A leucine on a strand of the META domain-containing protein from an unclassified Methylomonas meets a nanobody in two ways: through nonpolar contact with CDR1 and CDR2, and through a backbone hydrogen bond with CDR3. The surrounding site includes a helix and nearby loops. Every structure and outcome here reflects a prediction of the interface, not a laboratory measurement.

Target: MFKNFRLPRRCLLVLPLLWISACAVVDGDASVGREAQADAAIKDRVWQLSRFDADAGDESFTVGASDRYTLTLLADGSYRVKADCNRMQGAYRLESERRIALSLGAATLAECGPDSHYAQYLRQLSEVRQFEVIDKTGQLKLITDKGRLIFDPAEHEAP

Starting nanobody: QVQLQESGGGLVQPGGSLRLSCAASGRTESLAIGGWFRQAPGKGREFVASINLIVGTTDYTDSVKGRFTISRDNAKNTMYLQMNNLKPEDTATYYCARGSGLRLSRPAEDYQHWGQGTQVTVSS

Here is the predicted structure of the unmutated complex.
């Protein structure tokens, strides 16, 4: 008669029934809470680019403590980008698993000079997939196809 | 509204070349990505190439890499597909498309505006 016992061997009855409540509460609520906290933490502040850490085979770059390269994610679902002498803005969406998608509203495309990082910064933003807030440092990481953009929070809030 | 018009299709021998154009009109300022798709008879529409019209990055399906080049002329609001070393398996109706995402994308559903298509036939 044990052949009709169809419980999932990992979740249900290797563990007591009391564990069902603990598992659901701990994993589900904690995961949702962390995503909501991460979403709130990135909004309505200016993020100043510090560097791009490239994956193997691609080129990294560092910017000093500078407000020349920024990102602001507004609570109304819009974003603003300063890319040296260029500006870009549009809408963003935050999705499950810390995914982020940007769409274009408007952009400028002036040449900022040979030492500017504007072209690679905009290129990496166009390839963004996910975001993380680094708990230890308060930095924002944008994960792209070719690496990671690392941002510091600005000293003052966006206007 | 936004209109896309392909041109440059035709009949060509294997090994030949064609240049497709996609002229856009209307409000396209928020349409950052452009793409080319193709559909052979009895087959689904497939991704060929895409370009980010802001930053100039490109993506190609494997079967066309090194033979096809997507490009843009933003002053003319036009994108192009240069097709070299054409093969019989490149025979299809080619469609241009534009989308509002900032990230390059292969799925056709990420493109909101489409041209009517232009025929490319590669035949000896």

Residues are numbered sequentially along each chain, not by an antibody scheme, and that leucine is target L104. Both chains have an L102 and an L104, so watch which is meant. Each design makes a replacement in the parent, the best binder so far.

Problem: Binder L102, in CDR3, rests against target M88, L102 and S126, and its backbone hydrogen-bonds to that of target L102. What does L102I do?

Solution: Computed binding drops sharply, and the parent stays. The variant cannot be placed reliably, so its contacts offer no explanation. Isoleucine is about as large and nonpolar as leucine, which suggests that its particular shape fits poorly in this parent.

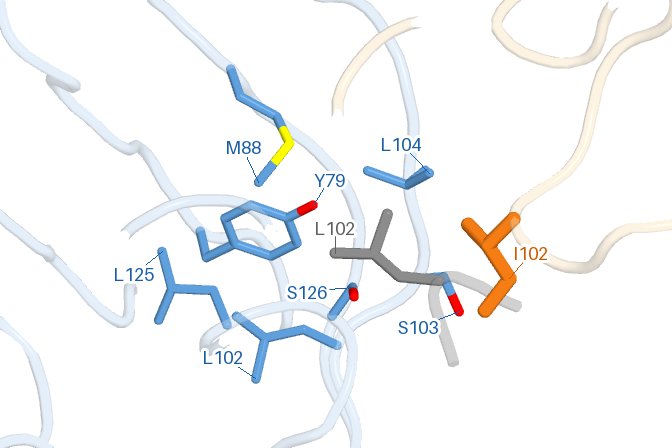
L102I is shown with the old side chain in gray, the new one in orange, and target residues including M88, L102 and S126 in blue. In every panel, a dashed line is a polar contact in that particular model; the description keeps to bonds found in a majority of the models.

Problem: Binder L104, also in CDR3, only grazes target S126. How does L104D fare?

Solution: It is predicted to bind much more weakly and is discarded. No dependable pose emerges. The leucine may support the loop's shape, or aspartate's charge may be costly this close to the interface.

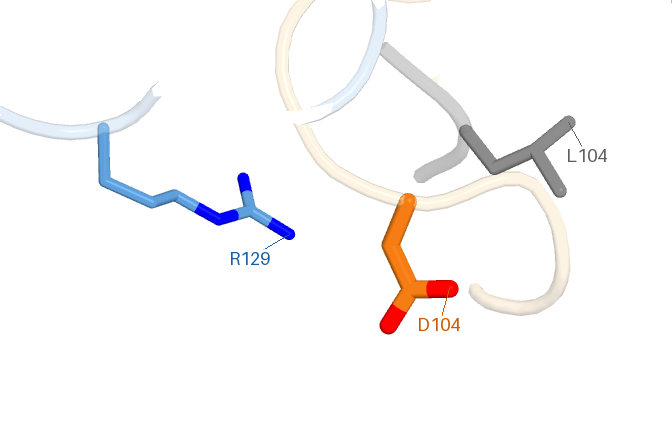
The binder's L104D replacement is shown with target R129.

Problem: Binder A108, farther along CDR3, makes no consistent contact with the target. What follows from A108P?

Solution: This replacement is expected to help, and the design becomes the parent. Proline makes no consistent contact either, so contacts do not explain the gain. Its ring restricts the backbone and may hold CDR3 in a shape suited to the site.

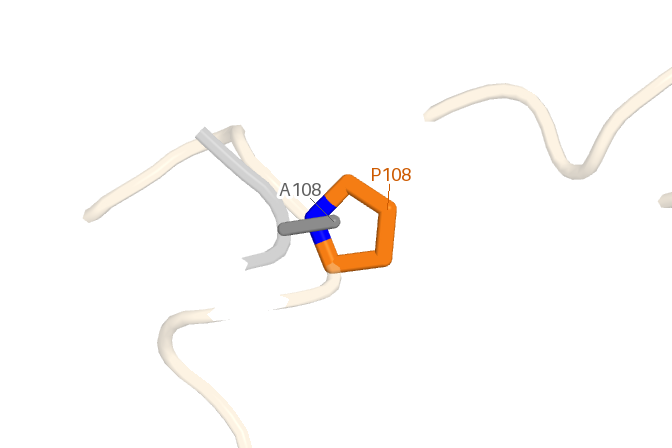
A108P is shown with no target residue close enough to draw.

Problem: In this parent, binder S100 in CDR3 lightly brushes target S103 and L104. What happens with S100Y?

Solution: The design underperforms badly in silico, so serine stays. The binder no longer has a clear placement on the target. A plausible reading is that the loop cannot accommodate a large aromatic ring here while lying alongside the target strand.

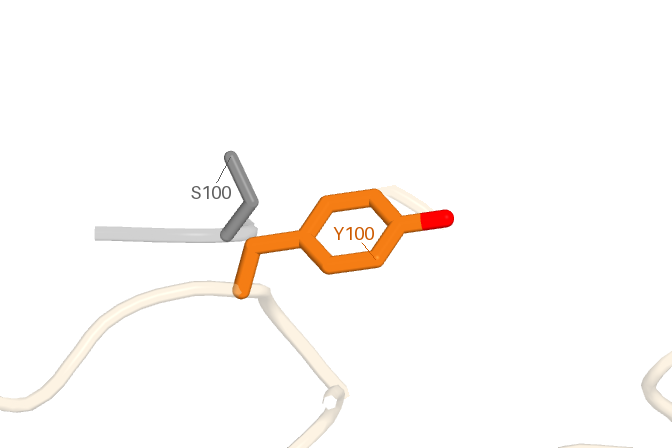
S100Y is shown with no target residue within drawing distance.

Problem: Binder G101, in CDR3, has no side chain and no lasting target contact. How does G101L change things?

Solution: Computed binding goes up greatly, and G101L joins A108P in the parent. The leucine only skims target L102 and S103, which seems too little for so large a gain. Replacing flexible glycine may steady the stretch of CDR3 that pairs with the target strand.

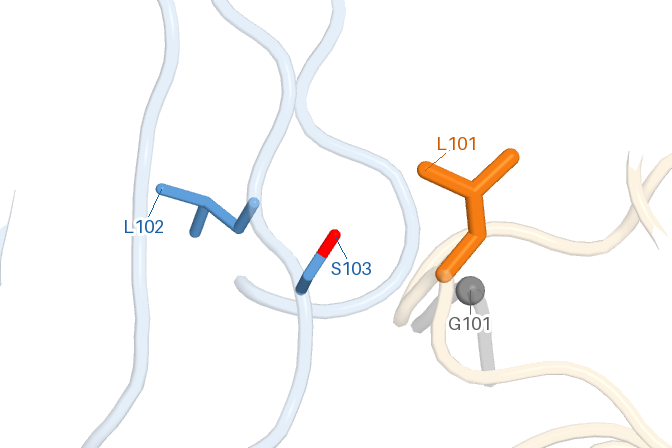
G101L is shown beside target L102 and S103.

Problem: Binder T57, in CDR2, leans on R123 of the target helix. What is the effect of T57Y?

Solution: It is expected to reduce affinity and is not kept. Tyrosine still meets target R123, reaches S126 and E127, and hydrogen-bonds to the backbone and side chain of S126. These added contacts do not explain the loss, though fitting the ring may cost more in strain or displaced water than they return.

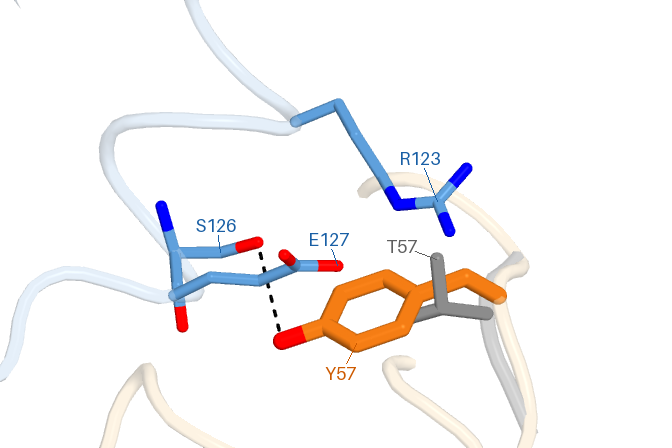
T57Y is shown with target R123, S126 and E127.

Problem: Binder L101 sits in glancing contact with target L102 and S103. Where does L101H leave the design?

Solution: Computed binding is about level, and the parent retains leucine. Histidine makes the same faint contacts. That such different side chains perform alike suggests the earlier gain owes more to losing glycine than to adding a greasy surface.

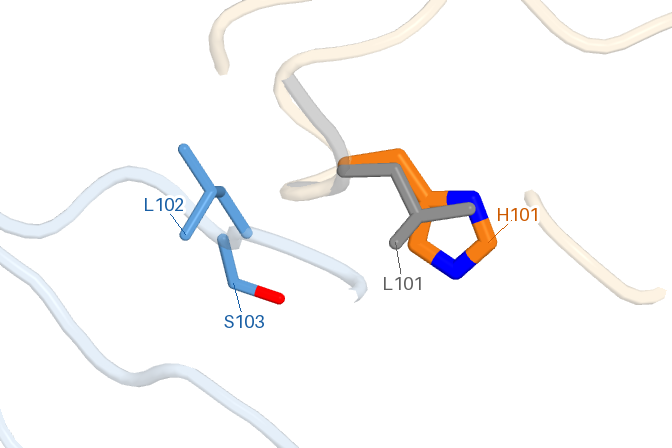
L101H is shown next to target L102 and S103.

Problem: Binder N52, in CDR2, just reaches target S126. What comes of N52D, which keeps the size but adds a negative charge?

Solution: It is expected to hurt severely, so asparagine remains. Aspartate still grazes target S126, but binder V55 loses contact with target L122, and binder T57 with target R123. Meanwhile, binder L102 gains contact with target L104, and binder R103 gains a hydrogen bond to the backbone of target V128. A poorly solvated charge may be shifting CDR2 away from the helix.

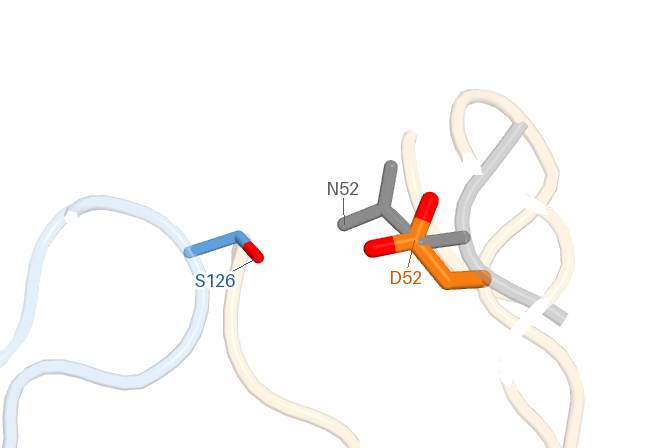
N52D is shown with target S126.

Problem: Binder L102 still lies against target M88, L102 and S126. With A108P+G101L in the parent, how does L102V perform?

Solution: It is predicted to bind about as tightly as the parent, which stays. Valine preserves the backbone bond and touches target L102, S103, L104 and S126, perhaps offsetting its loss of M88. Like isoleucine, it branches next to the backbone, so branching alone cannot explain the L102I result. The different parent may matter.

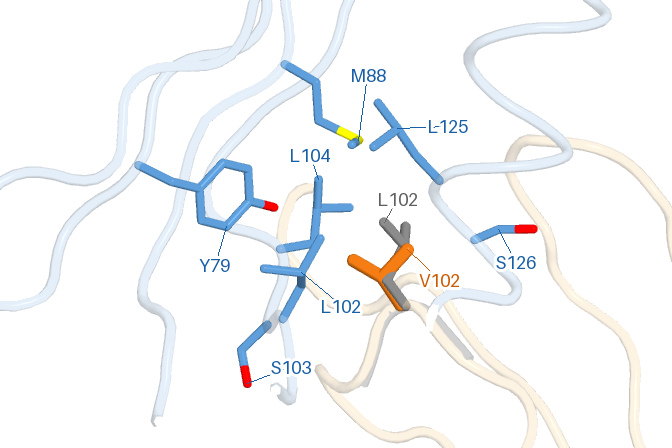
L102V is shown among target residues including M88, L102, S103, L104 and S126.

Problem: What if the same binder leucine, against target M88, L102 and S126, gives way to a flexible, unbranched chain in L102M?

Solution: Predicted affinity hardly moves, and the parent is unchanged. Methionine keeps leucine's contacts and adds target L104, while binder R103 gains a bond between its backbone and that of target S126. This patch appears to accept several nonpolar shapes.

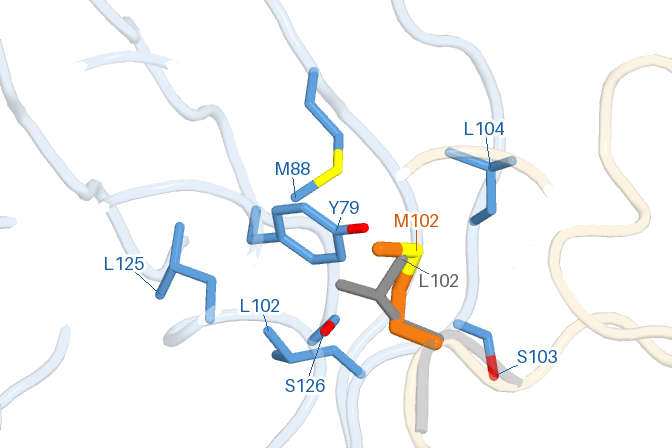
L102M is shown with target residues including M88, L102, L104 and S126.

Problem: Binder S30, in CDR1, sits against target G105. What do you expect from S30I?

Solution: Computed binding goes down, and serine is retained. Isoleucine meets the same glycine and finds no new partner. Because glycine offers only backbone, a small polar neighbor may suit it better than a bulky nonpolar one.

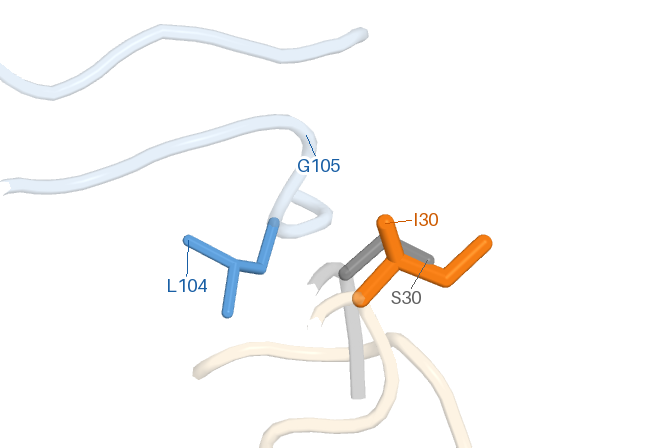
S30I is shown near target L104 and G105.

Problem: Binder I54, in CDR2, nestles against target L104 and L109. How does trimming it by one carbon with I54V turn out?

Solution: The design roughly matches the parent in silico and is not adopted. Valine keeps target L109 but loses L104. The remaining nonpolar contact seems to be enough.

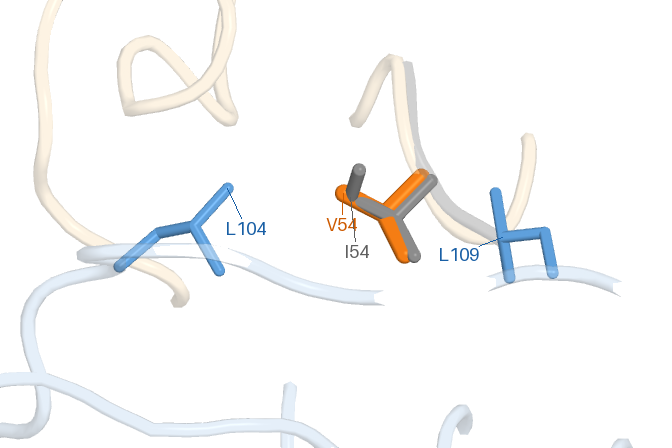
I54V is shown with target L104 and L109.

Problem: Return to binder L102 and its partners, target M88, L102 and S126. What does an aromatic ring do there in L102F?

Solution: The design is predicted to bind more tightly and becomes the parent. Phenylalanine keeps those partners and the backbone bond, and also reaches L125 on the target helix. Its broad ring probably fills the nonpolar space between strands and helix more completely.

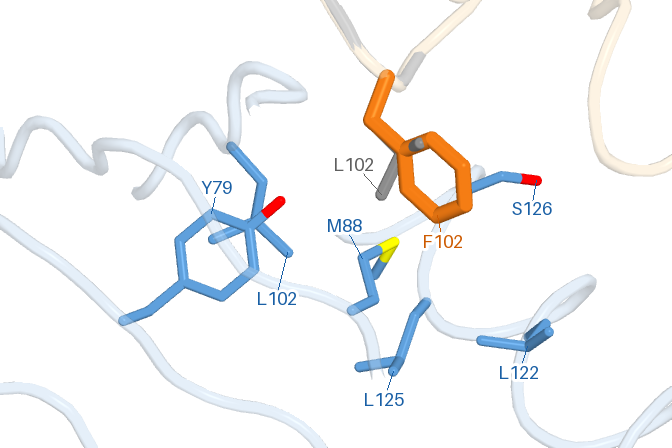
L102F is shown amid target Y79, M88, L102, L122, L125 and S126.

Problem: Binder I54 still contacts target L104 and L109. What is the result of I54D?

Solution: Aspartate is expected to reduce affinity greatly, so isoleucine stays. There is no trustworthy pose to inspect. Given that valine is tolerated, the likely trouble is a charge placed against leucines, which cannot replace the water it gives up.

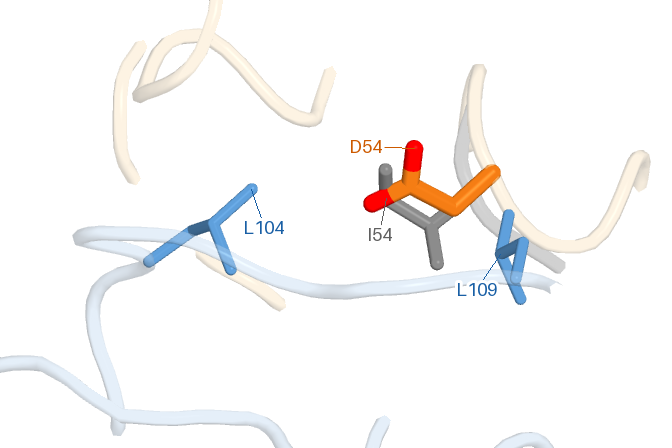
I54D is laid onto the earlier design's pose, with target L104 and L109.

Problem: Binder L31, in CDR1, has only marginal contact with target L104. How does L31M compare?

Solution: Computed binding is essentially unchanged, and leucine is kept. Methionine touches target L104 just as lightly, consistent with a peripheral position where either nonpolar chain serves.

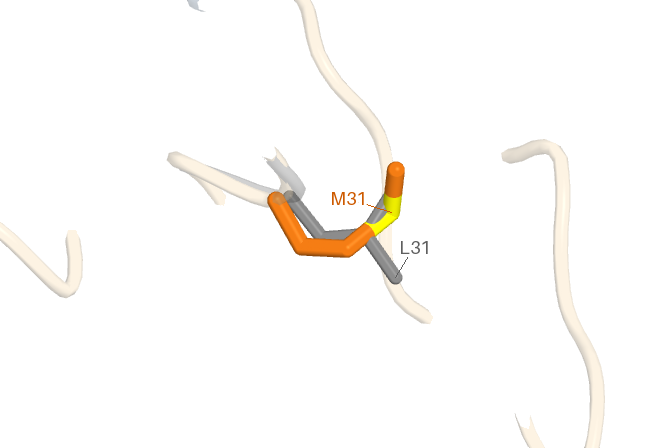
L31M is shown without target residues, as none is near enough to draw.

Problem: Binder F102 fits against target M88, L102, L125 and S126. What does adding a hydroxyl through F102Y do?

Solution: It is expected neither to help nor to hurt, and phenylalanine stays. Tyrosine preserves the contacts and adds a hydrogen bond to the backbone of target L122. That bond may only repay the cost of taking the hydroxyl out of water.

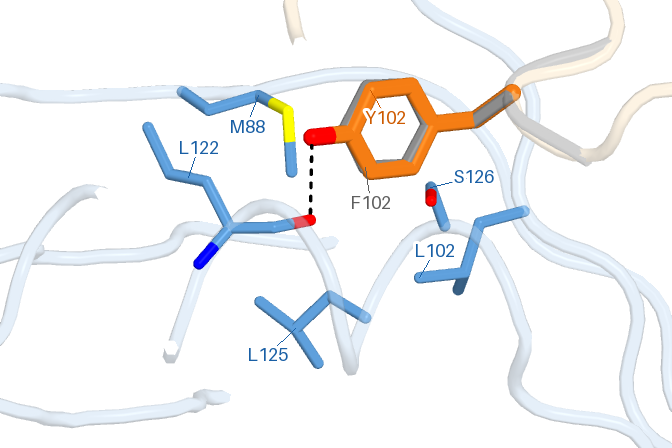
F102Y is shown with target M88, L102, L122, L125 and S126.

The best design overall is A108P+G101L+L102F. It has a confidently modelled interface and is predicted to bind much more tightly than the starting nanobody.

Final sequence: QVQLQESGGGLVQPGGSLRLSCAASGRTESLAIGGWFRQAPGKGREFVASINLIVGTTDYTDSVKGRFTISRDNAKNTMYLQMNNLKPEDTATYYCARGSLFRLSRPPEDYQHWGQGTQVTVSS

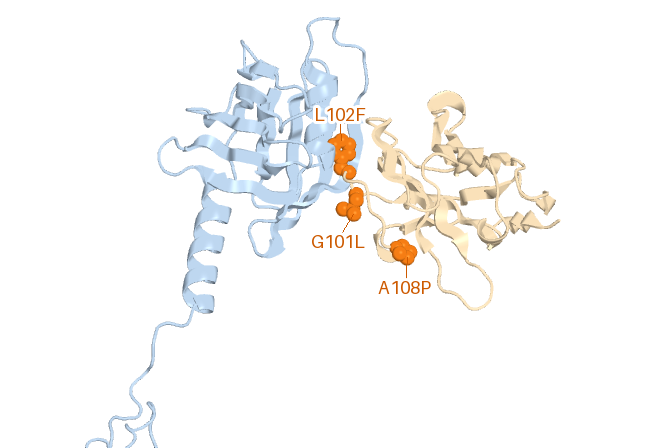
The whole final complex is shown with the target in pale blue, the binder in pale orange, and the side chains changed by A108P+G101L+L102F as orange spheres.

Against this target, the predictions favor a CDR3 that pairs backbone to backbone with the target strand, binder S100 with target L104 and binder F102 with target L102. At binder position 102 they prefer an aromatic ring, phenylalanine or tyrosine, that reaches target L125. They also favor leucine or histidine over glycine at binder position 101, and proline at 108, possibly because these steady the loop. Binder R103 forms a salt bridge with target D145 despite lying near the like charge of target R129, though no replacement tests its worth.

Elsewhere on the binder, the predictions favor nonpolar isoleucine or valine at 54 facing target L109, small serine at 30, and neutral asparagine at 52, with V55 and T57 resting on the target helix. They disfavor aspartate at binder positions 52, 54 and 104, tyrosine at 57 and 100, and isoleucine at 30 and, at least in the starting nanobody, at 102. Extra contacts and hydrogen bonds alone are no assurance of tighter computed binding.